Mutating a minibinder against a Bacteroides outer membrane protein

The target is an outer membrane protein beta-barrel domain-containing protein from Bacteroides.

Target sequence: MKRQLLIALLLGLSTSICYSQVKINVQAGTGLTGITKNENYNANFGYRFGLGVEFPINRTWSLQTGLQFLNRSYSFDEGATQILHVPSVTGLEKLYHCSFNSKINALYLQIPLKMAFYLPFDSQCGLQFSAGPYIAYGIGGKSSLNWLLATSESINTDDLTEGSPNTSLEQGKESHKTFSKDGGLKRLDIGLSLGVDFKYKRFFAGIGAEYGFLPIDKEFPKDLFRYIFQEDQKLVSPRNIGVELHVGFCFYAGK

Starting binder sequence: MKKSHSPEAFLKKAKKIIKEYAKGMDKDIQEKIMKMLELFDEKYDKYSKTNGKNFFALIYFMRIMMKFFFKVLQEYQEELLKKAKKR

The two are predicted to dock like this:
């Protein structure tokens, strides 16, 4: 009895997996890419394109994989200004302004592995939901950092600022390859990918979301800020996050 | 053509200004500020010798220096106002 049940289970599994009308598609998309846990970071637009491979399991379920080329881009802007009022006969005022901004562009080669669930509306269209891990490897990109320090002095008399401020402006720029020795990002990322696609014949269009499980930055001291200022502010290692829109076309469906 | 300065130039300039304002403060506050600058220098030097330029680390160190810079300016402003009020 047990042996016959095991044989039947193995036979059932074999017939469920063995049929594979492999489907190959091309897709392209755009979306917002960013990082987690850094409130001064702004998400930027990214692009992606690639090939997808779909292995139907049955009419409802399939396994999706492929090879994607994509960029993740995000920026940082921070600044502060303070006016120092020197109480004197002349009403001397000193202004200090500091700002810095930066942009990261990281190019990845990515392989998703997703389980997909198809919900048909009719014979030619339906919705497909997908979820699964991805693995990505950083292959390029460029990062930059710009800074500015401005100082100014003026004399405020009779509630008017009299104008010959001594203004000093210092500024600089630093650029490097995103994944180089001087770059700040690790090449490897592993995360979760979710998607919802509307399928119509051989075409599909949809949305997706991705979340990276790995820290993207190389290690460095992150607790110095708390120590120096005795504040409960954390700087933690960020993760990749993003949402995207895509369109695609299935150009091959094998037998 | 303007010469582009490194992030180290920002740090150097900010430290110079902090030190000048610290000279005008109470001795215990001045010593605390100088100890904090020494700690900053120790951490930055250790980092830069071992890792090269890490983009997030550069932002982190510049953010720390900027916040410290403005905190020292704020404390100096408060000392000036306190002294002016006694008159």
């Amino acid at each position: 009895m047990k042996r016959q049940l095991l044989i039947a289970l193995l036979l059932g599994l074999s017939t469920s997996i063995c049929y594979s009308q492999v489907k190959i598609n091309v897709q392209a998309g755009t979306g917002l890419t960013g990082i987690t846990k850094n409130e001064n970071y702004n998400a930027n637009f990214g692009y992606r394109f690639g090939l997808g491979v779909e292995f139907p399991i049955n009419r409802t379920w399939s396994l999706q994989t492929g090879l994607q080329f994509l960029n993740r881009s995000y920026s940082f802007d921070e600044g502060a200004t303070q006016i120092l009022h020197v109480p004197s006969v002349t009403g001397l005022e000193k202004l200090y302004h500091c700002s810095f901004n930066s942009k990261i562009n990281a190019l990845y080669l990515q392989i998703p592995l997703k389980m997909a669930f198809y919900l048909p509306f009719d014979s030619q269209c339906g919705l497909q939901f997908s979820a699964g891990p991805y693995i990505a490897y950083g292959i390029g990109g460029k990062s930059s950092l710009n800074w500015l320090l401005a100082t100014s002095e003026s004399i405020n008399t009779d509630d008017l600022t009299e104008g010959s401020p001594n203004t000093s402006l210092e500024q600089g720029k630093e650029s490097h390859k995103t994944f180089s020795k001087d770059g700040g990002l690790k090449r490897l990322d592993i995360g979760l990918s979710l998607g919802v696609d509307f399928k119509y014949k051989r075409f599909f269009a949809g949305i997706g979301a991705e979340y990276g499980f790995l820290p993207i930055d190389k290690e460095f001291p992150k607790d110095l800020f708390r120590y120096i200022f005795q504040e409960d502010q954390k700087l933690v290692s960020p993760r990749n996050i993003g949402v995207e829109l895509h369109v695609g076309f299935c150009f091959y469906a094998g037998k | 053509m303007k010469k582009s300065h490194s992030p180290e130039a920002f740090l150097k300039k900010a430290k110079k200004i902090i030190k000048e304002y610290a000279k005008g403060m109470d001795k215990d506050i001045q010593e605390k500020i100088m100890k904090m600058l020494e700690l900053f220098d120790e951490k930055y030097d250790k980092y830069s010798k071992t890792n090269g330029k890490n983009f997030f680390a550069l932002i982190y160190f510049m953010r720390i220096m900027m916040k410290f810079f403005f905190k020292v300016l704020q404390e100096y402003q408060e000392e000036l106002l306190k002294k002016a009020k006694k008159r």

Every structure and outcome here is computed, and none is measured.

Step 1 mutates the starting binder, the first template: Ser6 to Tyr, Ile17 to Val, Asn54 to Val and Arg63 to Val. Arg63, on helix 3, forms a salt bridge with target Glu78 and rests against target Phe100. Predicted affinity falls sharply. Val63 touches target Phe76 and Phe100 but cannot pair with the acid, a plausible cost. The binder's N-terminal loop also loses hydrogen bonds to the target.

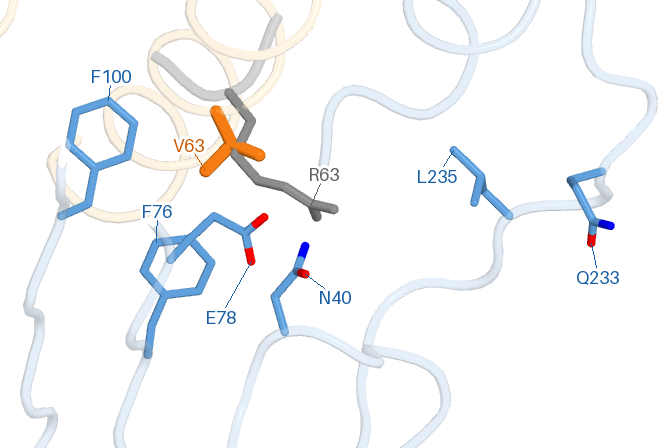
Arg63 to Val near target Phe76, Glu78 and Phe100, with the old side chain gray, the new one orange and target residues blue. In every panel, a dashed line is a polar contact in that particular model; the discussion ignores those that don't recur across predictions.

Step 2 changes Pro7 to Met, Phe56 to Tyr, Lys71 to Met and Gln77 to Asn. Phe56, early in helix 3, lies among target Ile104, Leu185, Asp217 and Pro238. Predicted affinity holds about level, and the template stays. Tyr56 keeps target Leu185 and Asp217 and adds a backbone hydrogen bond to target Gly183, suggesting that another aromatic ring fits. The shorter Asn77 loses a hydrogen bond to the backbone of target His85.

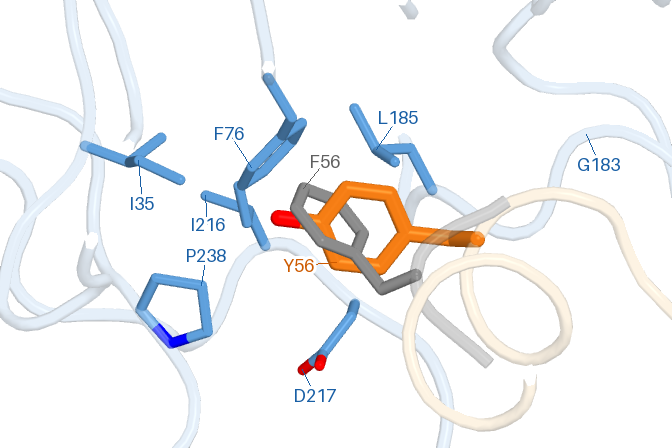
Phe56 to Tyr among target Phe76, Gly183, Leu185 and Asp217.

Step 3 tries Ser4 to Glu, Ile59 to His and Tyr76 to Met. Ile59, on helix 3, touches target Ser102. Predicted binding is essentially unchanged, so nothing is kept. His59 hydrogen bonds to target Glu78 and Ser102, while Glu4 gives up the serine's bond to target Lys173. Gains and losses may cancel.

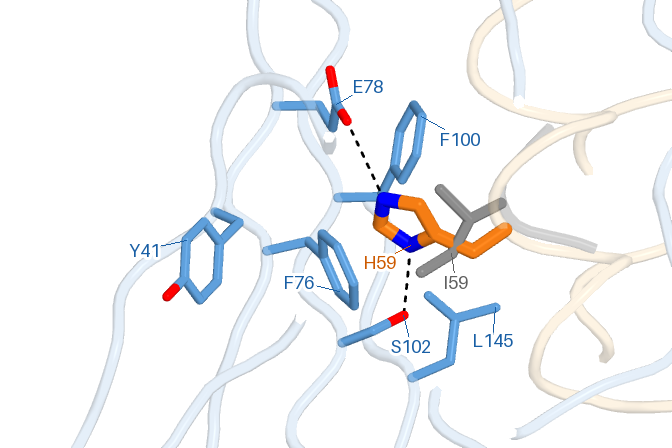
Ile59 to His beside target Phe76, Glu78, Phe100 and Ser102.

Step 4 combines Ile17 to Leu, Lys53 to His and Arg63 to Lys. The old residues contact target Tyr96, Asp182 and Glu78, respectively. The template stays, as predicted affinity hardly moves. Lys63 still touches target Glu78 but forms its salt bridge with target Glu39. Together with step 1, this hints that a long, positive side chain suits the position.

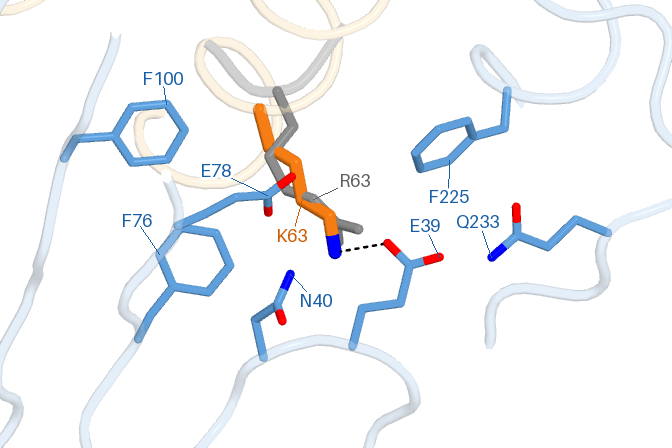
Arg63 to Lys near target Glu39, Glu78 and Phe100.

Step 5 changes Lys43 to Ser, Phe55 to Ile and Ile64 to Thr. Phe55 opens helix 3 and lies along target Ser143, Ser144 and Leu145, while Ile64 meets target Leu224 and Phe225. Predicted affinity stays much the same, and the mutations are dropped. Ile55 remains on that strand and Thr64 keeps target Phe225, so both sites appear to tolerate smaller residues.

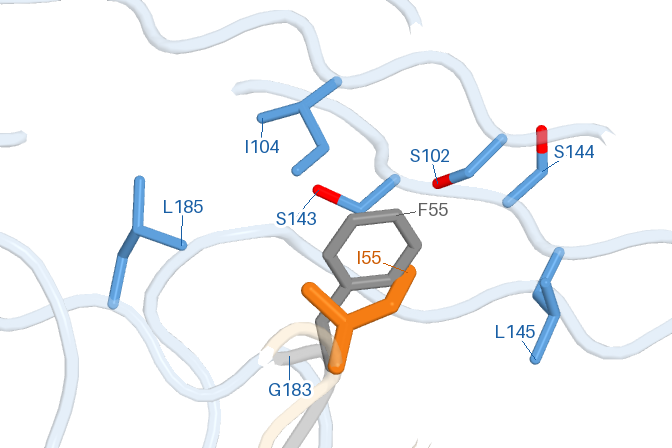
Phe55 to Ile beside target Ile104, Ser143 and Ser144.

Step 6 brings Ile17 to Leu, Tyr47 to Phe and Phe55 to Gln. The old residues touch target Tyr96, Phe220 and the Ser143 strand, respectively. The combination is predicted to boost binding and becomes the template. Gln55 hydrogen bonds to target Ser102 and the backbone of target Ser144, so an amide may suit this partly polar patch better than a ring. Leu17 keeps the same partner and Phe47 loosens its contact, but no mutation is tested alone.

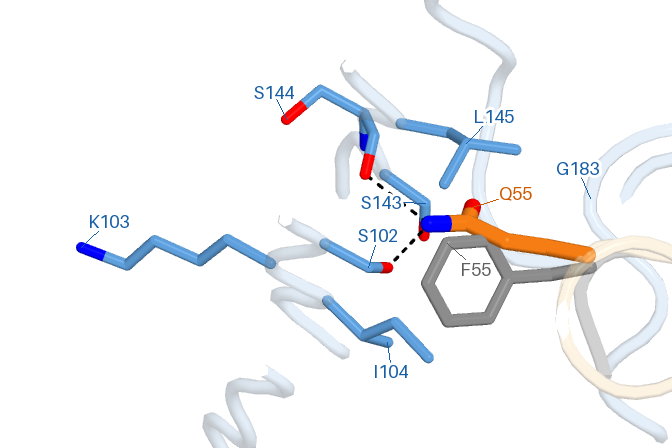
Phe55 to Gln beside target Ser102, Ser143, Ser144 and Leu145.

Step 7 changes Ser6 to Ala, Ala9 to Gln, Asn54 to Ser and Gln77 to Glu. Ala9 only grazes target Trp147, Asn54 skims nearby target loops, and Gln77 contacts target Leu84 and His85. Predicted affinity rises, and all four join the template. On helix 1, Ala6 settles against target Gly172, Lys173 and Glu174, and Gln9 lies on target Trp147. Loop residue Ser54 hydrogen bonds to target Asp217, while Glu77 preserves the glutamine's contacts. The gain may come from several small additions.

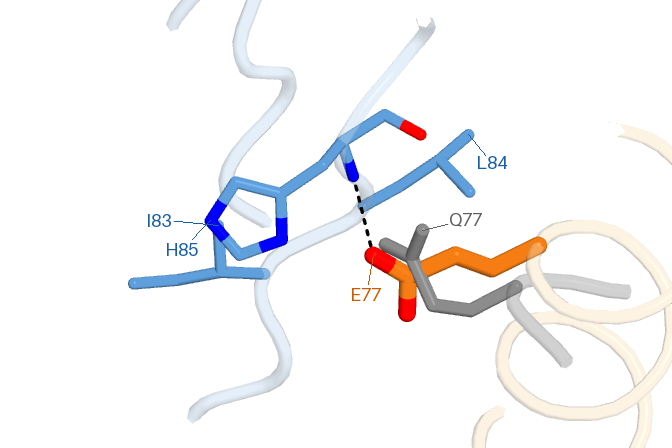
Gln77 to Glu next to target Ile83, Leu84 and His85.

Step 8 tries Gln9 to Phe, Lys43 to Phe and Glu77 to Ser. Lys43, on helix 2, touches target Leu224 and Ile228, and Glu77 bonds to the backbone of target His85. A large fall in predicted affinity follows. Phe43 adds target Phe225 and Phe229, yet Ser77 scarcely reaches its partners and Ala6 loses its backbone bond to target Trp147. Those losses may outweigh the added hydrophobic contact.

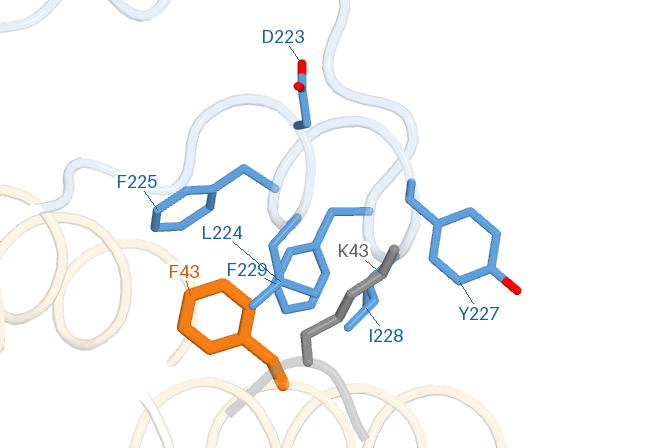
Lys43 to Phe among target Leu224, Phe225, Ile228 and Phe229.

Step 9 alters helix 3 with Phe70 to Leu, Glu77 to Asn and Leu80 to Ala. Phe70 spans target Ala80, Thr81, Gln82 and Cys98, and Leu80 meets target Val86 and Pro87. These mutations are predicted to diminish binding greatly. Leu70 retains only target Ala80, and the new alanine only target Pro87. Because Asn77 appeared without net harm in step 2, lost hydrophobic coverage seems the likelier cause.

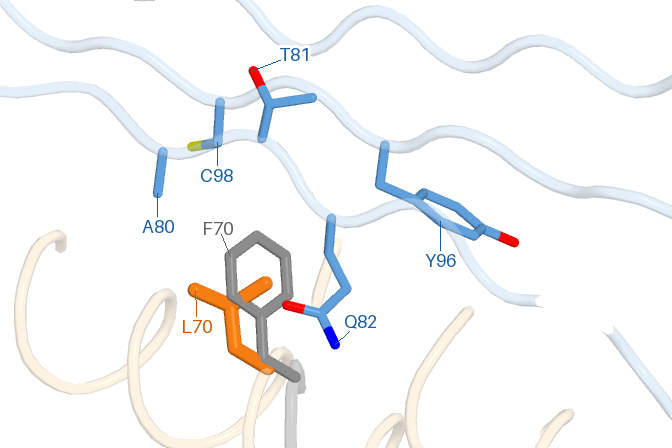
Phe70 to Leu over target Ala80, Thr81, Gln82 and Cys98.

Step 10 combines Phe10 to Leu, Phe69 to Tyr, Phe70 to Asp and Leu80 to Glu. Phe10, on helix 1, touches target Cys98, Phe100 and Trp147, and Phe69 touches target Tyr96. Predicted affinity falls steeply. The variant cannot be placed reliably, so its contacts are unknown. Putting acids at two hydrophobic contact sites is a plausible cause.

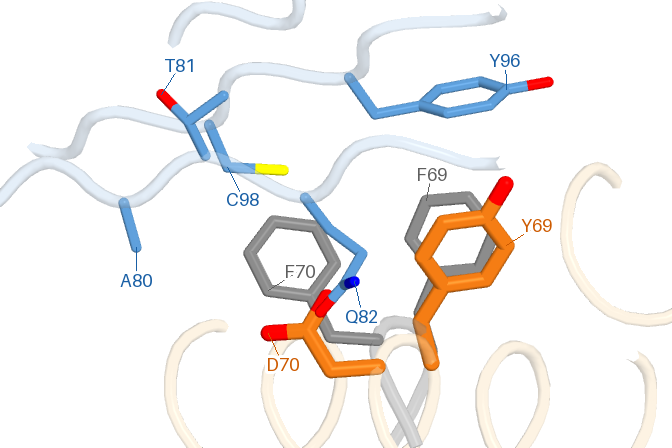
Phe70 to Asp and Phe69 to Tyr, laid onto the template's pose, near target Ala80, Gln82, Tyr96 and Cys98.

Step 11 changes Gln9 to Ala, Ile64 to Lys, Phe70 to Val and Leu80 to Lys. In this template, Ile64 sits against target Ile228 and Phe229. Predicted affinity falls far below the template's. Lys64 gains a salt bridge with target Glu231, but Val70 keeps only target Gln82, Ala9 merely brushes target Trp147, and Lys80 has no stable partner. The charge pair apparently cannot offset the lost packing.

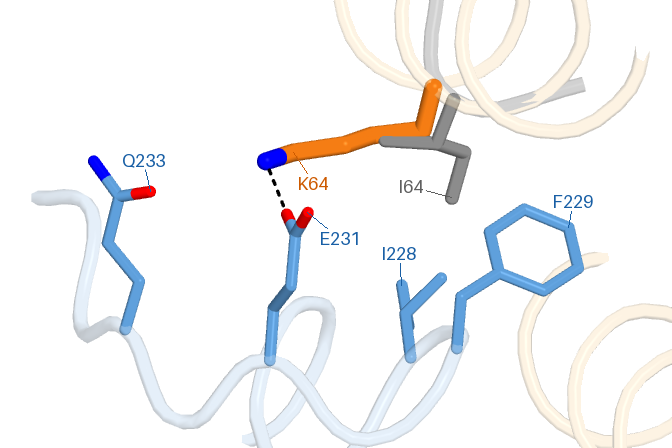
Ile64 to Lys near target Ile228, Phe229 and Glu231.

Step 12 tries Phe10 to Pro, Lys46 to Asp and Met66 to Arg. Lys46 touches target Leu224, and Met66, midway along helix 3, covers target Ala80, Cys98 and Phe100. The set is predicted to diminish binding. Arg66 pairs with target Glu78, but binder positions 10, 63 and 66 all lose target Phe100, and Asp46 makes no lasting contact. Uncovering that ring probably hurts, and proline may strain helix 1.

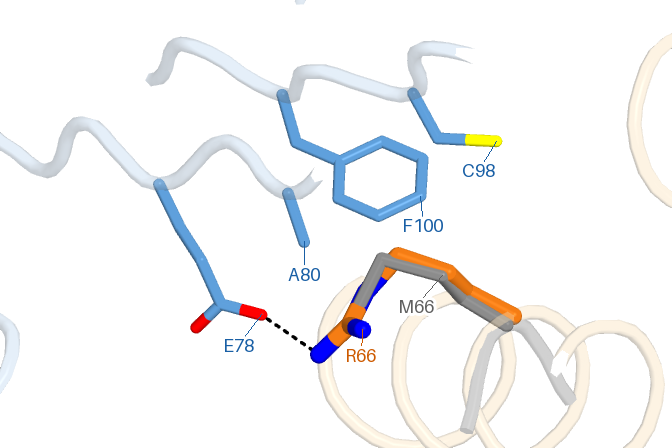
Met66 to Arg beside target Glu78, Ala80, Cys98 and Phe100.

Step 13 brings Tyr21 to Arg, Phe56 to Met, Phe68 to Tyr and Leu81 to Met. Tyr21, on helix 1, touches target Leu84 and hydrogen bonds to target Tyr96. Phe56 now nests among target Ile35, Tyr41, Ile104, Ile216, Asp217 and Pro238. Predicted affinity falls markedly. Met56 meets only target Phe76 and Asp217, and Arg21 hardly reaches target Tyr96, suggesting that one or both lost rings matter.

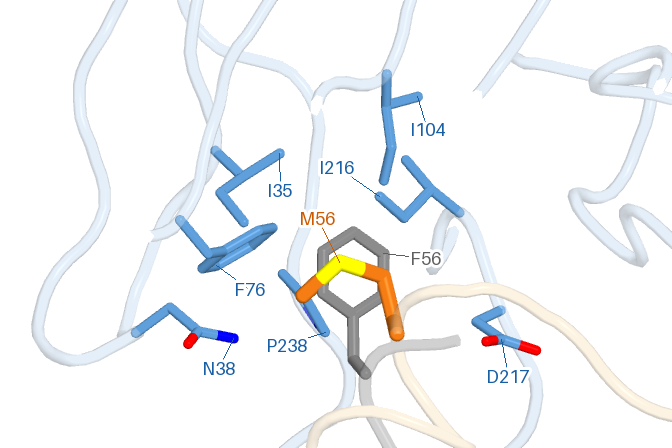
Phe56 to Met among target Ile35, Phe76, Ile104, Ile216 and Asp217.

Step 14 changes Phe40 to Gly, Tyr60 to Val, Leu73 to Met and Glu77 to Tyr. Phe40 touches target Phe229, Tyr60 meets target Phe225 and Leu235, and Leu73 lies on target Gln82 and Tyr96. Predicted affinity falls heavily. No dependable pose emerges, so contacts cannot explain the result. Removing two rings may weaken packing, and glycine may destabilize helix 2.

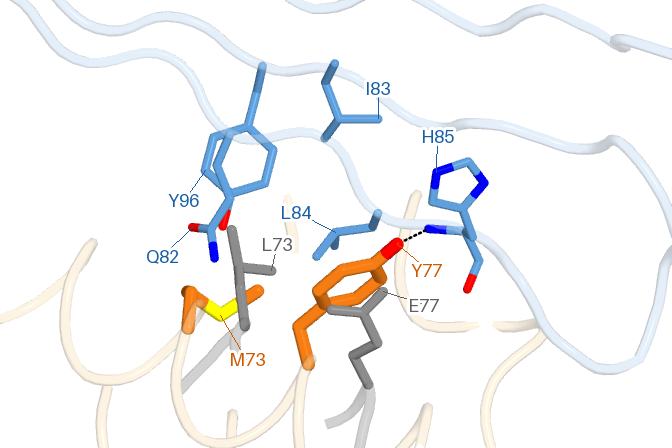
Glu77 to Tyr and Leu73 to Met near target Gln82, Leu84, His85 and Tyr96.

The best design is the template from step 7, with a confidently modelled interface and predicted affinity far above the start. It carries Ser6 to Ala, Ala9 to Gln, Ile17 to Leu, Tyr47 to Phe, Asn54 to Ser, Phe55 to Gln and Gln77 to Glu.

Final binder sequence: MKKSHAPEQFLKKAKKLIKEYAKGMDKDIQEKIMKMLELFDEKYDKFSKTNGKSQFALIYFMRIMMKFFFKVLQEYEEELLKKAKKR

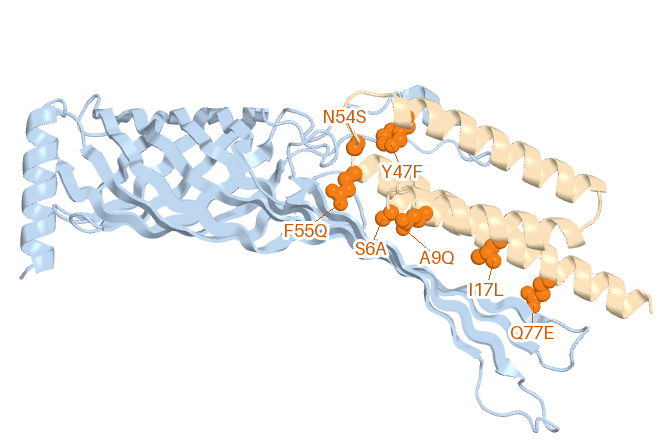
The final complex, with the target pale blue, the binder pale orange and side chains that differ from the start as orange spheres.

The predictions favor a binder that lays large hydrophobic side chains across the target's strands, though grouped mutations leave each position's role an inference. Helix 3 carries most of the interface, with an aromatic ring at 56, Met66, Phe70 and Leu80, supported by Phe10 and Tyr21 from helix 1. Binder Phe40 and Tyr60 cover the patch around target Phe225 and Phe229.

Among polar contacts, the predictions favor Ser54 facing target Asp217, Gln55 facing target Ser102, Arg or Lys at 63 near target Glu78, and Glu or Gln at 77 reaching the backbone of target His85. Binder Ala6 and Gln9 suit the surface around target Trp147. The changes to avoid are those that shrink or charge the main hydrophobic residues, especially Phe70, since new salt bridges do not rescue predicted binding in variants that lose this packing.